A tryptophan on one of the target's loops offers a binder a broad, flat ring to lean against, one of many aromatic side chains at this site. The target is DNA dC->dU-editing enzyme APOBEC-3C-like from Hystricomorpha, possibly just one domain of it, and its partner here was a 65-residue minibinder with three helices. Every structure and binding effect described below was computed, not measured.

Target sequence: TFLCFEVVRQGDNRLRKGFFLNQVGPQRLHAELRFLSWFHDTWLSPYEFYQVTWYVSWSPCIECAEELTTFLANHPNVTLTIYVSRLYYHQLPAYRAGLRALAKEGACVKVMFFHDFLDCWRRFVHNGSDYFEPWDHLYQNSWDYHQILEGILK

Starting binder: NLSFAELVAIVVKSLEEYEKEYGVEFDQDKQDIFIENFMKYLKRKYGNKLKKYKKKIRFFLYFYL

This is the structural model for those sequences.
């Protein structure tokens, strides 16, 4: 998973951004949990309010969805918006339930469309005037996943 | 300097060659391993010529595959 993040601390509008990949090898750690560990250890305070935005290649697995839901329940000072490119195992009930639990806890989960890919590209990947060229089927994939996600969350 | 479109063309062609040469297909559950091995393949094929594009290549691969 490729996870781009932006965190805005609302009191002073201080901004941090970056990205995580899954840690591979004998100690596997998903990008979502790497973010939570980093955020908890470096910036999280009960006296501040945070707007967290994610752009991720895949929606969270069952374990990550559970950890995120618990994190949000324990930290009402954090608002999370997750833009997903694709829905990981969306046909399986446990993965669908994980997304519903996140939404119920207040996370905003949305499918990435062209402008979300472009925003992610401009903010995290490209540092110049180069043009983002969409690949074939990007628009159809976004619409298909959007319909699926609406069905999951309704 | 390569544009993103030119870079994507190189990467897509190299993916086809890589999958054919090593007899592998993309596996969603092993995406991280596949991409890391493919990045090593690109380094062997192009040396340091693509080094400054590694983040753009990873972005494309993760969101495209």
């Amino acid at each position: 998973t490729f996870l781009c993040f932006e965190v805005v601390r609302q009191g002073d509008n201080r901004l941090r951004k970056g990205f995580f990949l899954n840690q591979v090898g004998p100690q596997r750690l998903h990008a979502e949990l790497r973010f939570l560990s980093w955020f908890h250890d470096t910036w999280l305070s009960p006296y501040e309010f945070y707007q967290v935005t994610w752009y991720v290649s895949w929606s969270p697995c069952i374990e990550c969805a559970e950890e995120l839901t618990t994190f949000l329940a324990n930290h009402p000072n954090v608002t999370l918006t997750i833009y997903v490119s694709r829905l990981y195992y969306h046909q399986l009930p446990a993965y669908r339930a994980g997304l519903r639990a996140l939404a119920k806890e207040g996370a905003c989960v949305k499918v990435m469309f062209f402008h979300d890919f472009l925003d992610c590209w401009r903010r995290f990947v490209h540092n110049g005037s180069d043009y983002f060229e969409p690949w074939d089927h990007l628009y159809q994939n976004s619409w298909d996943y959007h319909q699926i996600l609406e069905g999951i969350l309704k | 300097n390569l544009s993103f479109a030119e870079l994507v063309a190189i990467v897509v062609k190299s993916l086809e060659e890589y999958e054919k040469e090593y007899g592998v297909e993309f596996d969603q559950d092993k995406q991280d391993i596949f991409i890391e091995n493919f990045m090593k393949y690109l380094k062997r094929k192009y040396g340091n010529k693509l080094k400054k594009y590694k983040k753009k290549i990873r972005f494309f691969l993760y969101f495209y595959l």

That tryptophan, Trp135, met the binder's third helix, while the binder's first helix reached the target's Trp121 and Phe132 and its second lay by Asn22, Val24 and Trp58. Each design was built on and compared with the best so far, called the reference.

## Positions 3, 63 and 65

Changing serine 3 to alanine, phenylalanine 63 to tyrosine and leucine 65 to arginine gave a design predicted to bind worse. The binder's Phe63 had occupied a largely hydrophobic pocket that included the target's Phe2, Val56, Met112, Phe117 and Trp135. Tyrosine hydrogen bonded to the backbone of the target's Phe2 and Tyr55 but lost Trp135. Positions 3 and 65 kept their contacts, which suggests, without proving, that the hydroxyl was the cost.

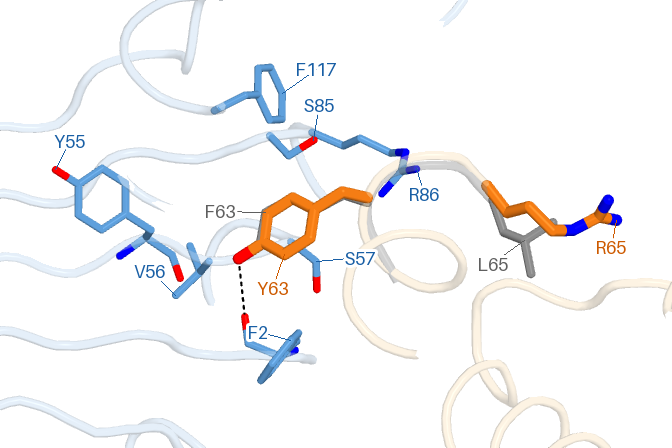
Phenylalanine 63 to tyrosine and leucine 65 to arginine near the target's Phe2, Tyr55 and Arg86, with old side chains gray, new ones orange and target residues blue. Each close-up shows one of several predicted models, with close polar atoms joined by dashes; only those that persist from model to model count as bonds in the text.

## Position 62

With tyrosine 62 changed to arginine, the binder underperformed in silico. The tyrosine on the third helix had rested against the target's Thr1, Phe2 and Leu21. Arginine kept Phe2 and a backbone hydrogen bond to Arg86, but its narrow, charged chain probably covered this patch less well than a ring.

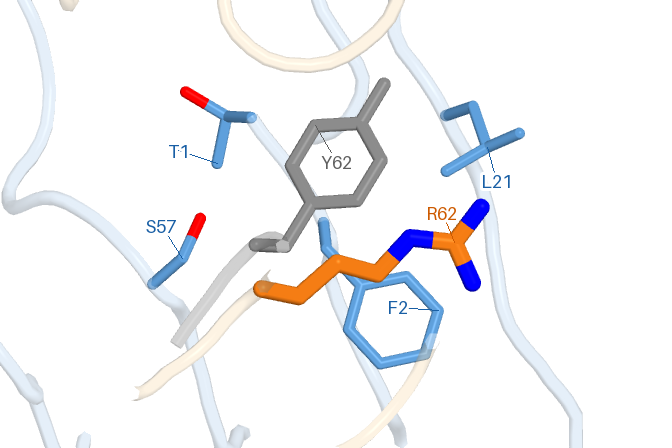
Tyrosine 62 to arginine beside the target's Thr1, Phe2 and Leu21.

## Positions 58 and 59

Arginine 58 to isoleucine, together with phenylalanine 59 to isoleucine, was expected to make a weaker binder. Position 58 let go of the target's Phe2. Position 59 picked up Phe2 and held Trp121 and Val125, but no longer reached Cys120 or Phe132. Isoleucine may have been too short at either position.

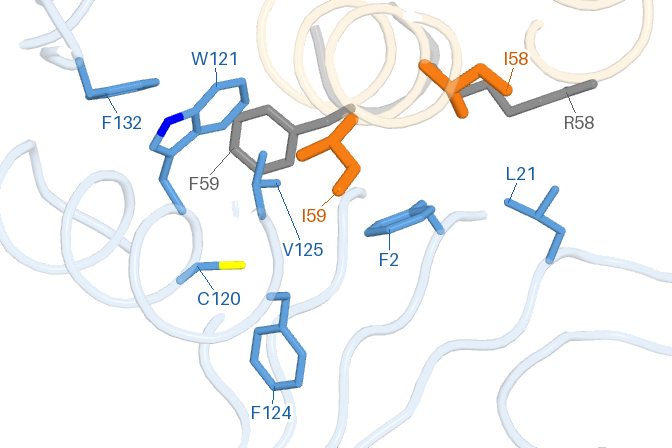
Arginine 58 and phenylalanine 59, each changed to isoleucine, near the target's Phe2, Trp121 and Phe132.

## Position 58

Arginine 58 to tyrosine left predicted binding about the same. The ring touched the target's Phe2, as arginine had, and added Leu21, so a positive charge seemed dispensable here. The starting design remained the reference.

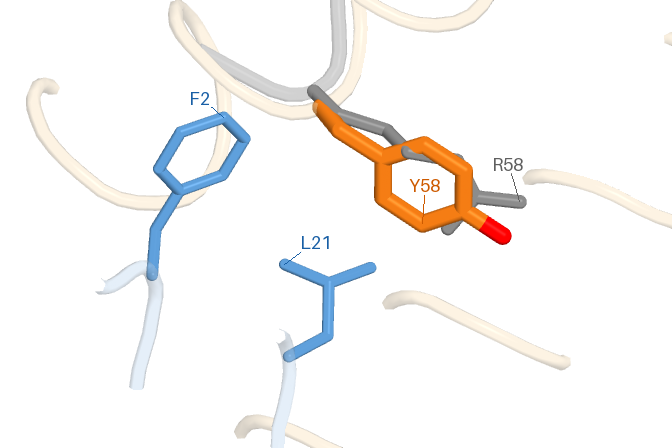
Arginine 58 to tyrosine with the target's Phe2 and Leu21.

## Positions 28, 31 and 33

A design combining glutamine 28 to isoleucine, glutamine 31 to histidine and isoleucine 33 to glutamate was predicted to bind better, and became the reference. The binder's Ile28, in a loop, put a nonpolar side chain against the target's Trp58 and Tyr88, where glutamine had been. His31 leaned on Trp58 instead of hydrogen bonding to it. Glu33 formed a salt bridge with the target's Arg28 from a previously idle position. Each was chemically sensible, but their contributions could not be separated.

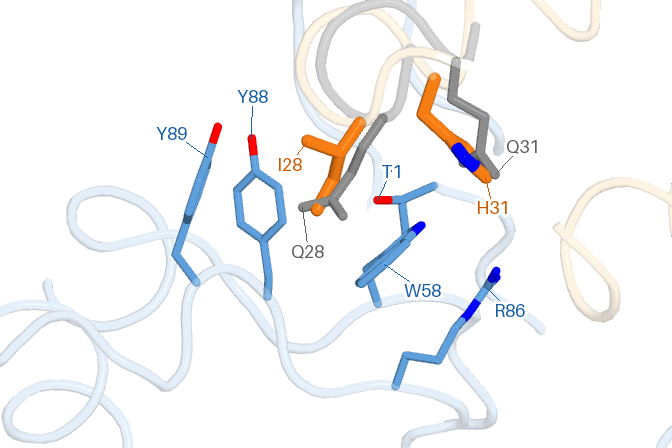
Glutamine 28 to isoleucine and glutamine 31 to histidine around the target's Trp58 and Tyr88.

## Position 8

Changing valine 8 to isoleucine made no real difference in silico and was not kept. Valine, on the first helix, had no lasting contact with the target, and the longer isoleucine only grazed Glu133.

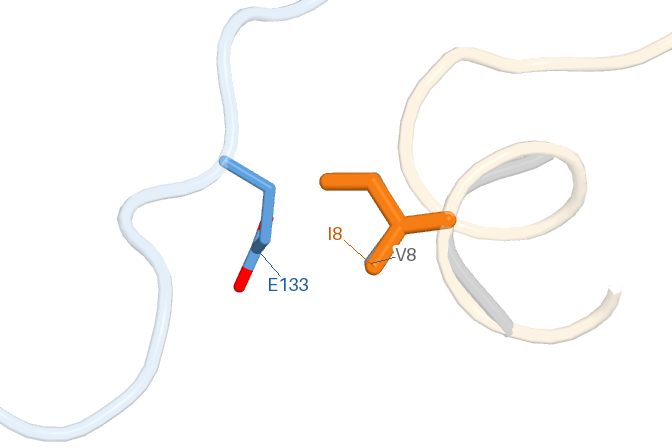
Valine 8 to isoleucine near the target's Glu133.

## Positions 31 and 46

Histidine 31 to arginine plus tyrosine 46 to phenylalanine was predicted to bind far worse, and the complex could not be modelled reliably. The binder's His31 had rested on the target's Trp58, whereas Tyr46 had no stable target contact. Arginine may have fitted poorly, or losing the hydroxyl may have disturbed the binder itself.

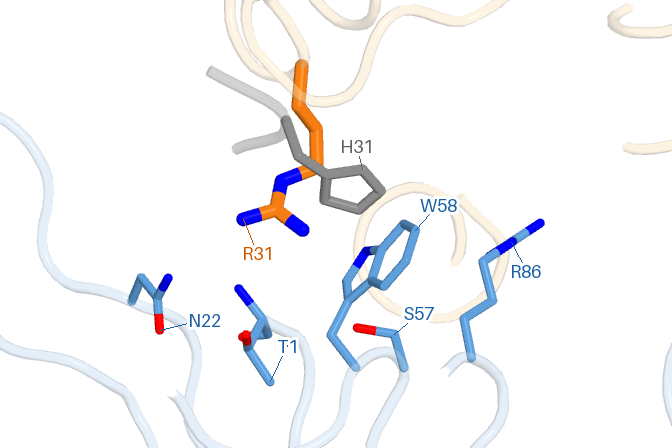
Histidine 31 to arginine near the target's Thr1, Trp58 and Arg86.

## Position 4

After changing phenylalanine 4 to arginine, the binder was predicted to bind more weakly. The ring had lain against the target's Trp121 and Phe132, with a backbone hydrogen bond to Asp130. Arginine gave these up to touch Tyr131 and hydrogen bond to its backbone, apparently a poor trade for aromatic packing.

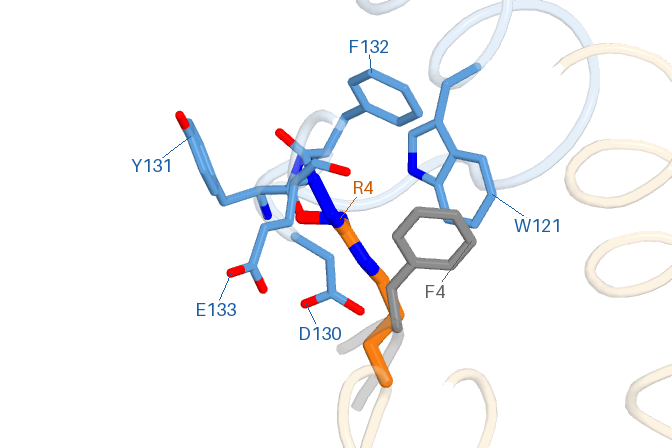
Phenylalanine 4 to arginine among the target's Trp121, Tyr131 and Phe132.

## Positions 4 and 33

Phenylalanine 4 to valine with glutamate 33 to asparagine underperformed in silico. Valine kept the ring's partners and added the target's Tyr131, though it offered less surface. Neutral asparagine could not maintain the salt bridge to the target's Arg28, and the binder's Asp32 lost its own bridge to that arginine. Either the smaller side chain or the missing charge could have been responsible.

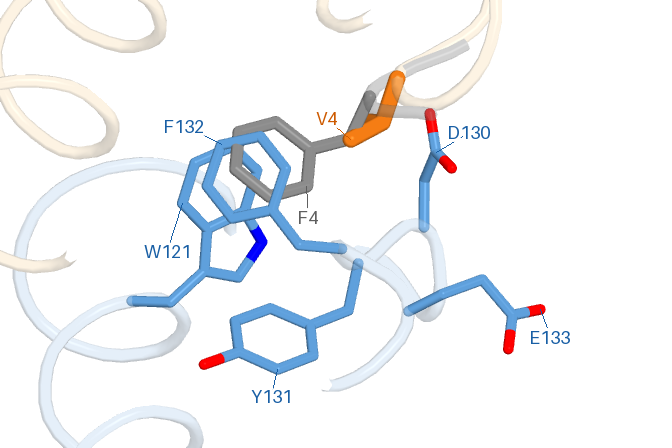
Phenylalanine 4 to valine beside the target's Trp121, Asp130 and Phe132.

## Position 36

Glutamate 36 to leucine produced a design predicted to bind more tightly, and it became the reference. On the second helix, glutamate had only brushed the target's Leu21, while leucine settled against Val24. Replacing a charge with a hydrocarbon beside these nonpolar residues probably explains the gain. The binder's Arg58 also gained contact with the target's Phe19.

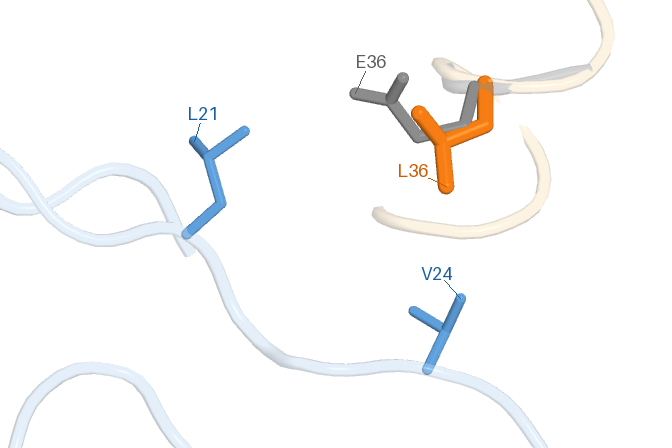
Glutamate 36 to leucine next to the target's Leu21 and Val24.

## Positions 4, 33 and 59

Phenylalanine 4 to aspartate, glutamate 33 to aspartate and phenylalanine 59 to glycine together were expected to make a much weaker binder, with no dependable binding arrangement. Both rings that had met the target's Trp121 and Phe132 were gone, and the acid facing its Arg28 was shortened. Glycine also tends to destabilize helices, so several causes were plausible.

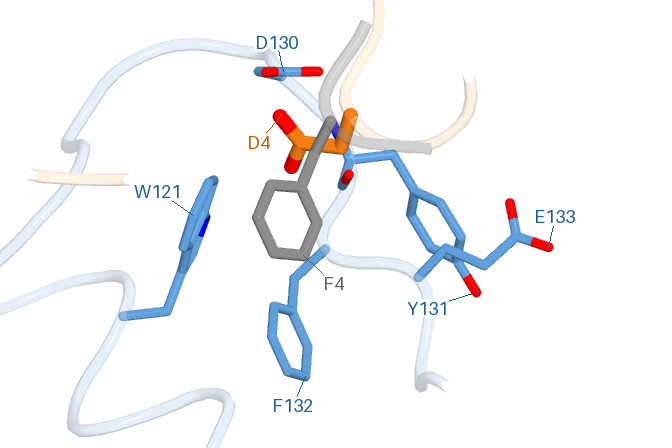
Phenylalanine 4 to aspartate, laid onto the earlier design's pose, near the target's Trp121, Asp130 and Phe132.

## Position 59

On its own, phenylalanine 59 to histidine was predicted to bind worse. Histidine stayed against the target's Trp121 and Val125 but lost Cys120, Phe132 and Trp135. A smaller, more polar ring apparently could not fill this hydrophobic space, consistent with the shorter reach of isoleucine earlier.

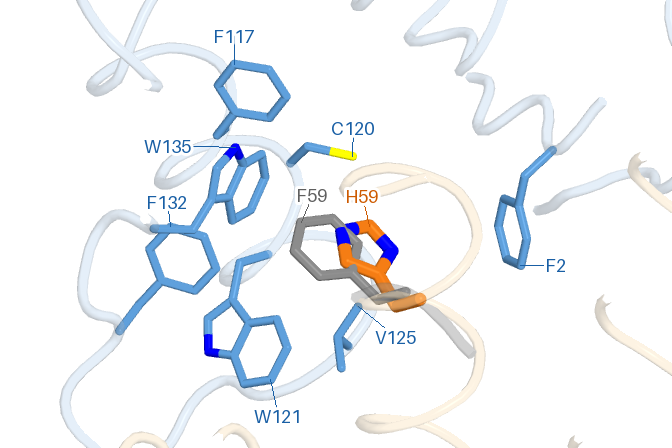
Phenylalanine 59 to histidine among the target's Cys120, Trp121, Val125, Phe132 and Trp135.

## Positions 4, 62 and 63

The design with phenylalanine 4 to arginine, tyrosine 62 to tryptophan and phenylalanine 63 to asparagine underperformed badly in silico, and its placement was uncertain. Arginine at 4 had already been unfavorable alone. Small, polar asparagine was probably a poor substitute in the pocket lined by the target's Val56 and Phe117, and tryptophan's effect could not be read in this company.

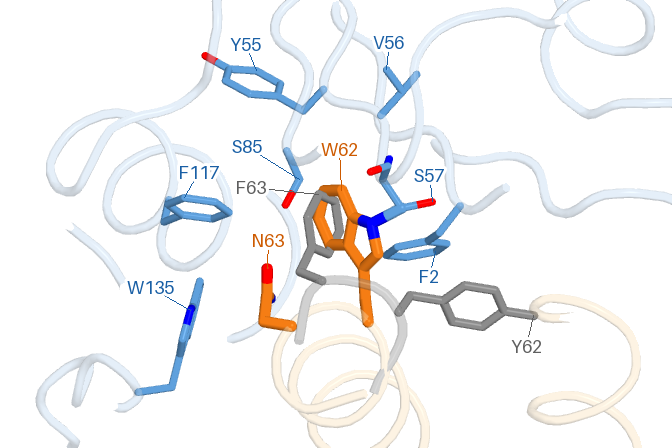
Tyrosine 62 to tryptophan and phenylalanine 63 to asparagine near the target's Phe2, Val56, Phe117 and Trp135.

## Positions 60, 62 and 65

Changing phenylalanine 60 to methionine, tyrosine 62 to histidine and leucine 65 to isoleucine was predicted to weaken binding greatly. Methionine lost the ring's contact with the target's Trp135. His62, like arginine before it, kept Phe2 but missed Thr1 and Leu21, and Ile65 lost the backbone hydrogen bond to the target's Arg86. These losses along the binder's end may have added up.

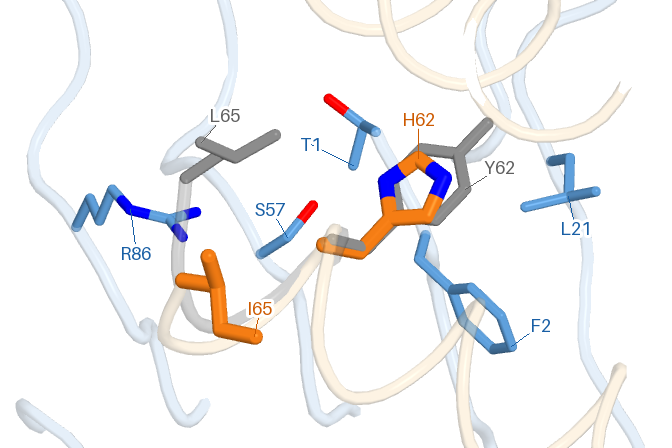
Tyrosine 62 to histidine and leucine 65 to isoleucine by the target's Phe2, Leu21 and Arg86.

## Positions 60, 63 and 65

Phenylalanine 60 to tyrosine, phenylalanine 63 to tyrosine and leucine 65 to methionine gave a design predicted to bind far more weakly. Positions 60 and 65 kept their partners, the target's Trp135 and Arg86. The binder's Tyr63 again hydrogen bonded to the target's backbone and lost Trp135. The contacts did not explain so large a drop.

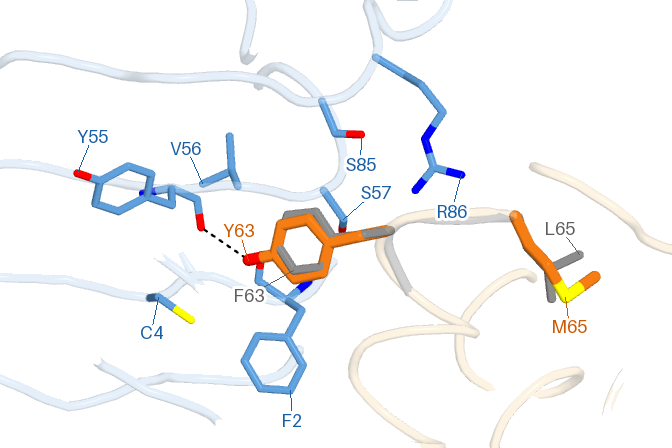
Phenylalanine 63 to tyrosine and leucine 65 to methionine near the target's Phe2, Tyr55, Ser85 and Arg86.

## Positions 32 and 55

With aspartate 32 changed to leucine and lysine 55 to serine, the design was expected to be a far weaker binder. The binder's Asp32 had hydrogen bonded to the target's Asn22 and Thr1 backbone and paired with its Arg28. Leucine could do none of this and only skimmed Leu21 and Asn22. Position 55 had marginal contact before and after, making the lost polar network the likelier cause.

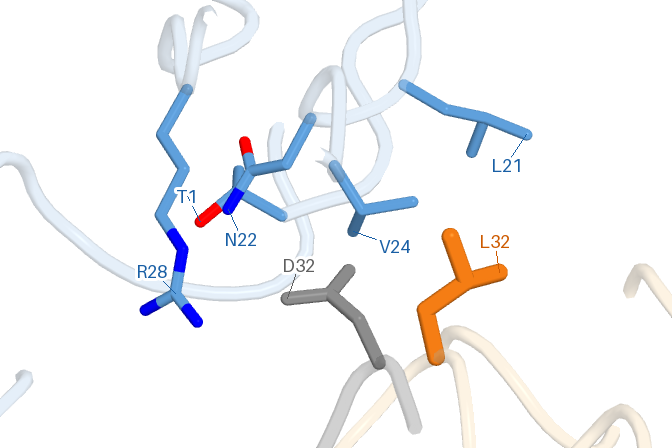
Aspartate 32 to leucine with the target's Thr1, Asn22, Val24 and Arg28.

## Positions 58, 60 and 63

Arginine 58 to methionine, phenylalanine 60 to histidine and phenylalanine 63 to tyrosine were together predicted to bind worse. The binder's Met58 lost the target's Phe19 and only grazed Phe2, while His60 loosened its hold on Trp135. This time Tyr63 kept all the phenylalanine's partners, Trp135 included, so losing that contact could not explain every Tyr63 result.

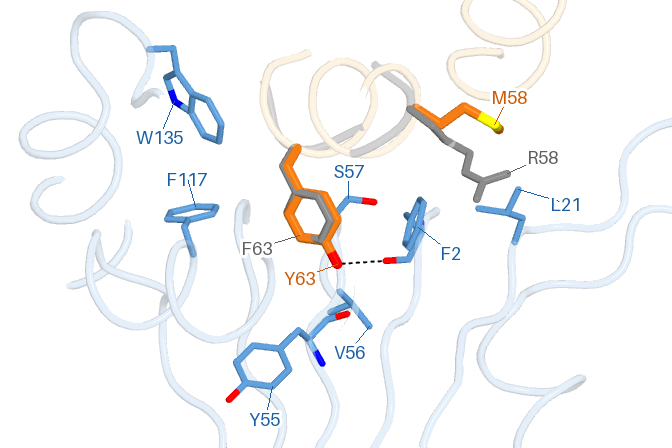
Phenylalanine 63 to tyrosine and arginine 58 to methionine near the target's Phe2, Leu21, Tyr55 and Trp135.

## Positions 8 and 9

Valine 8 to isoleucine, paired with alanine 9 to proline, outperformed the reference in silico, and both changes were kept. The binder's Ile8 and Phe4 now rested against the target's Glu133, though Pro9, like alanine, made no lasting contact. Proline usually distorts a helix and may have repositioned this one. Isoleucine alone had been neutral, but on an earlier reference, so the credit remained uncertain.

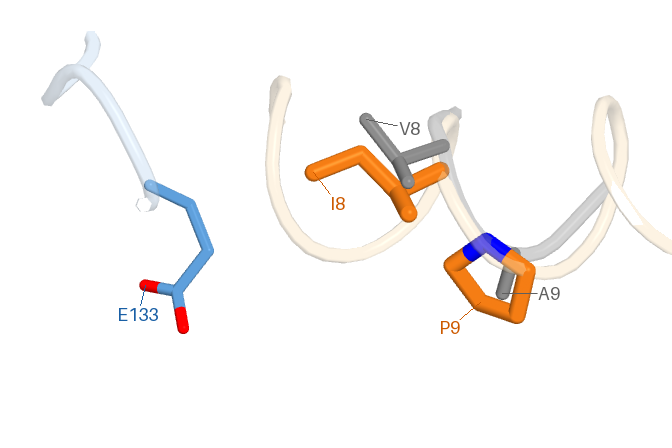
Valine 8 to isoleucine and alanine 9 to proline near the target's Glu133.

## What the target wants

That design was the best overall, with a confidently modelled interface and far better predicted binding than the start. It carried Ile8, Pro9, Ile28, His31, Glu33 and Leu36.

Final binder: NLSFAELIPIVVKSLEEYEKEYGVEFDIDKHDEFILNFMKYLKRKYGNKLKKYKKKIRFFLYFYL

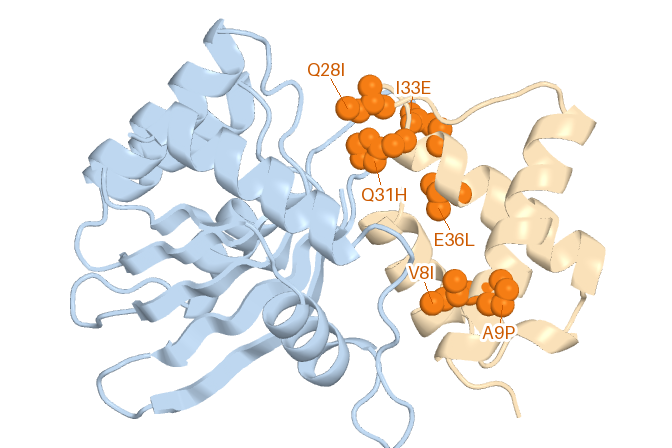
The final complex, with the target pale blue, the binder pale orange and side chains that differ from the start as orange spheres.

The predictions favored large aromatic side chains at the heart of the interface: the binder's Phe4 and Phe59 against the target's Trp121 and Phe132, and Tyr62 across its Thr1, Phe2 and Leu21. Single changes supported each. The binder's Phe63 in the pocket and Phe60 on the target's Trp135 also looked worth keeping, though they were only altered in combinations. Position 58 accepted arginine or tyrosine.

Around the second helix, the predictions favored matching each side chain to its neighbors: acids at binder positions 32 and 33 facing the target's Arg28, and leucine at 36 against its Val24. The binder's Ile28 and His31 by the target's Trp58, and Ile8 by its Glu133, were supported only as parts of combined changes.

The predictions argued against charged or smaller polar replacements for the central rings, and against removing the acids. They also disfavored every design with tyrosine at 63, despite its added hydrogen bonds.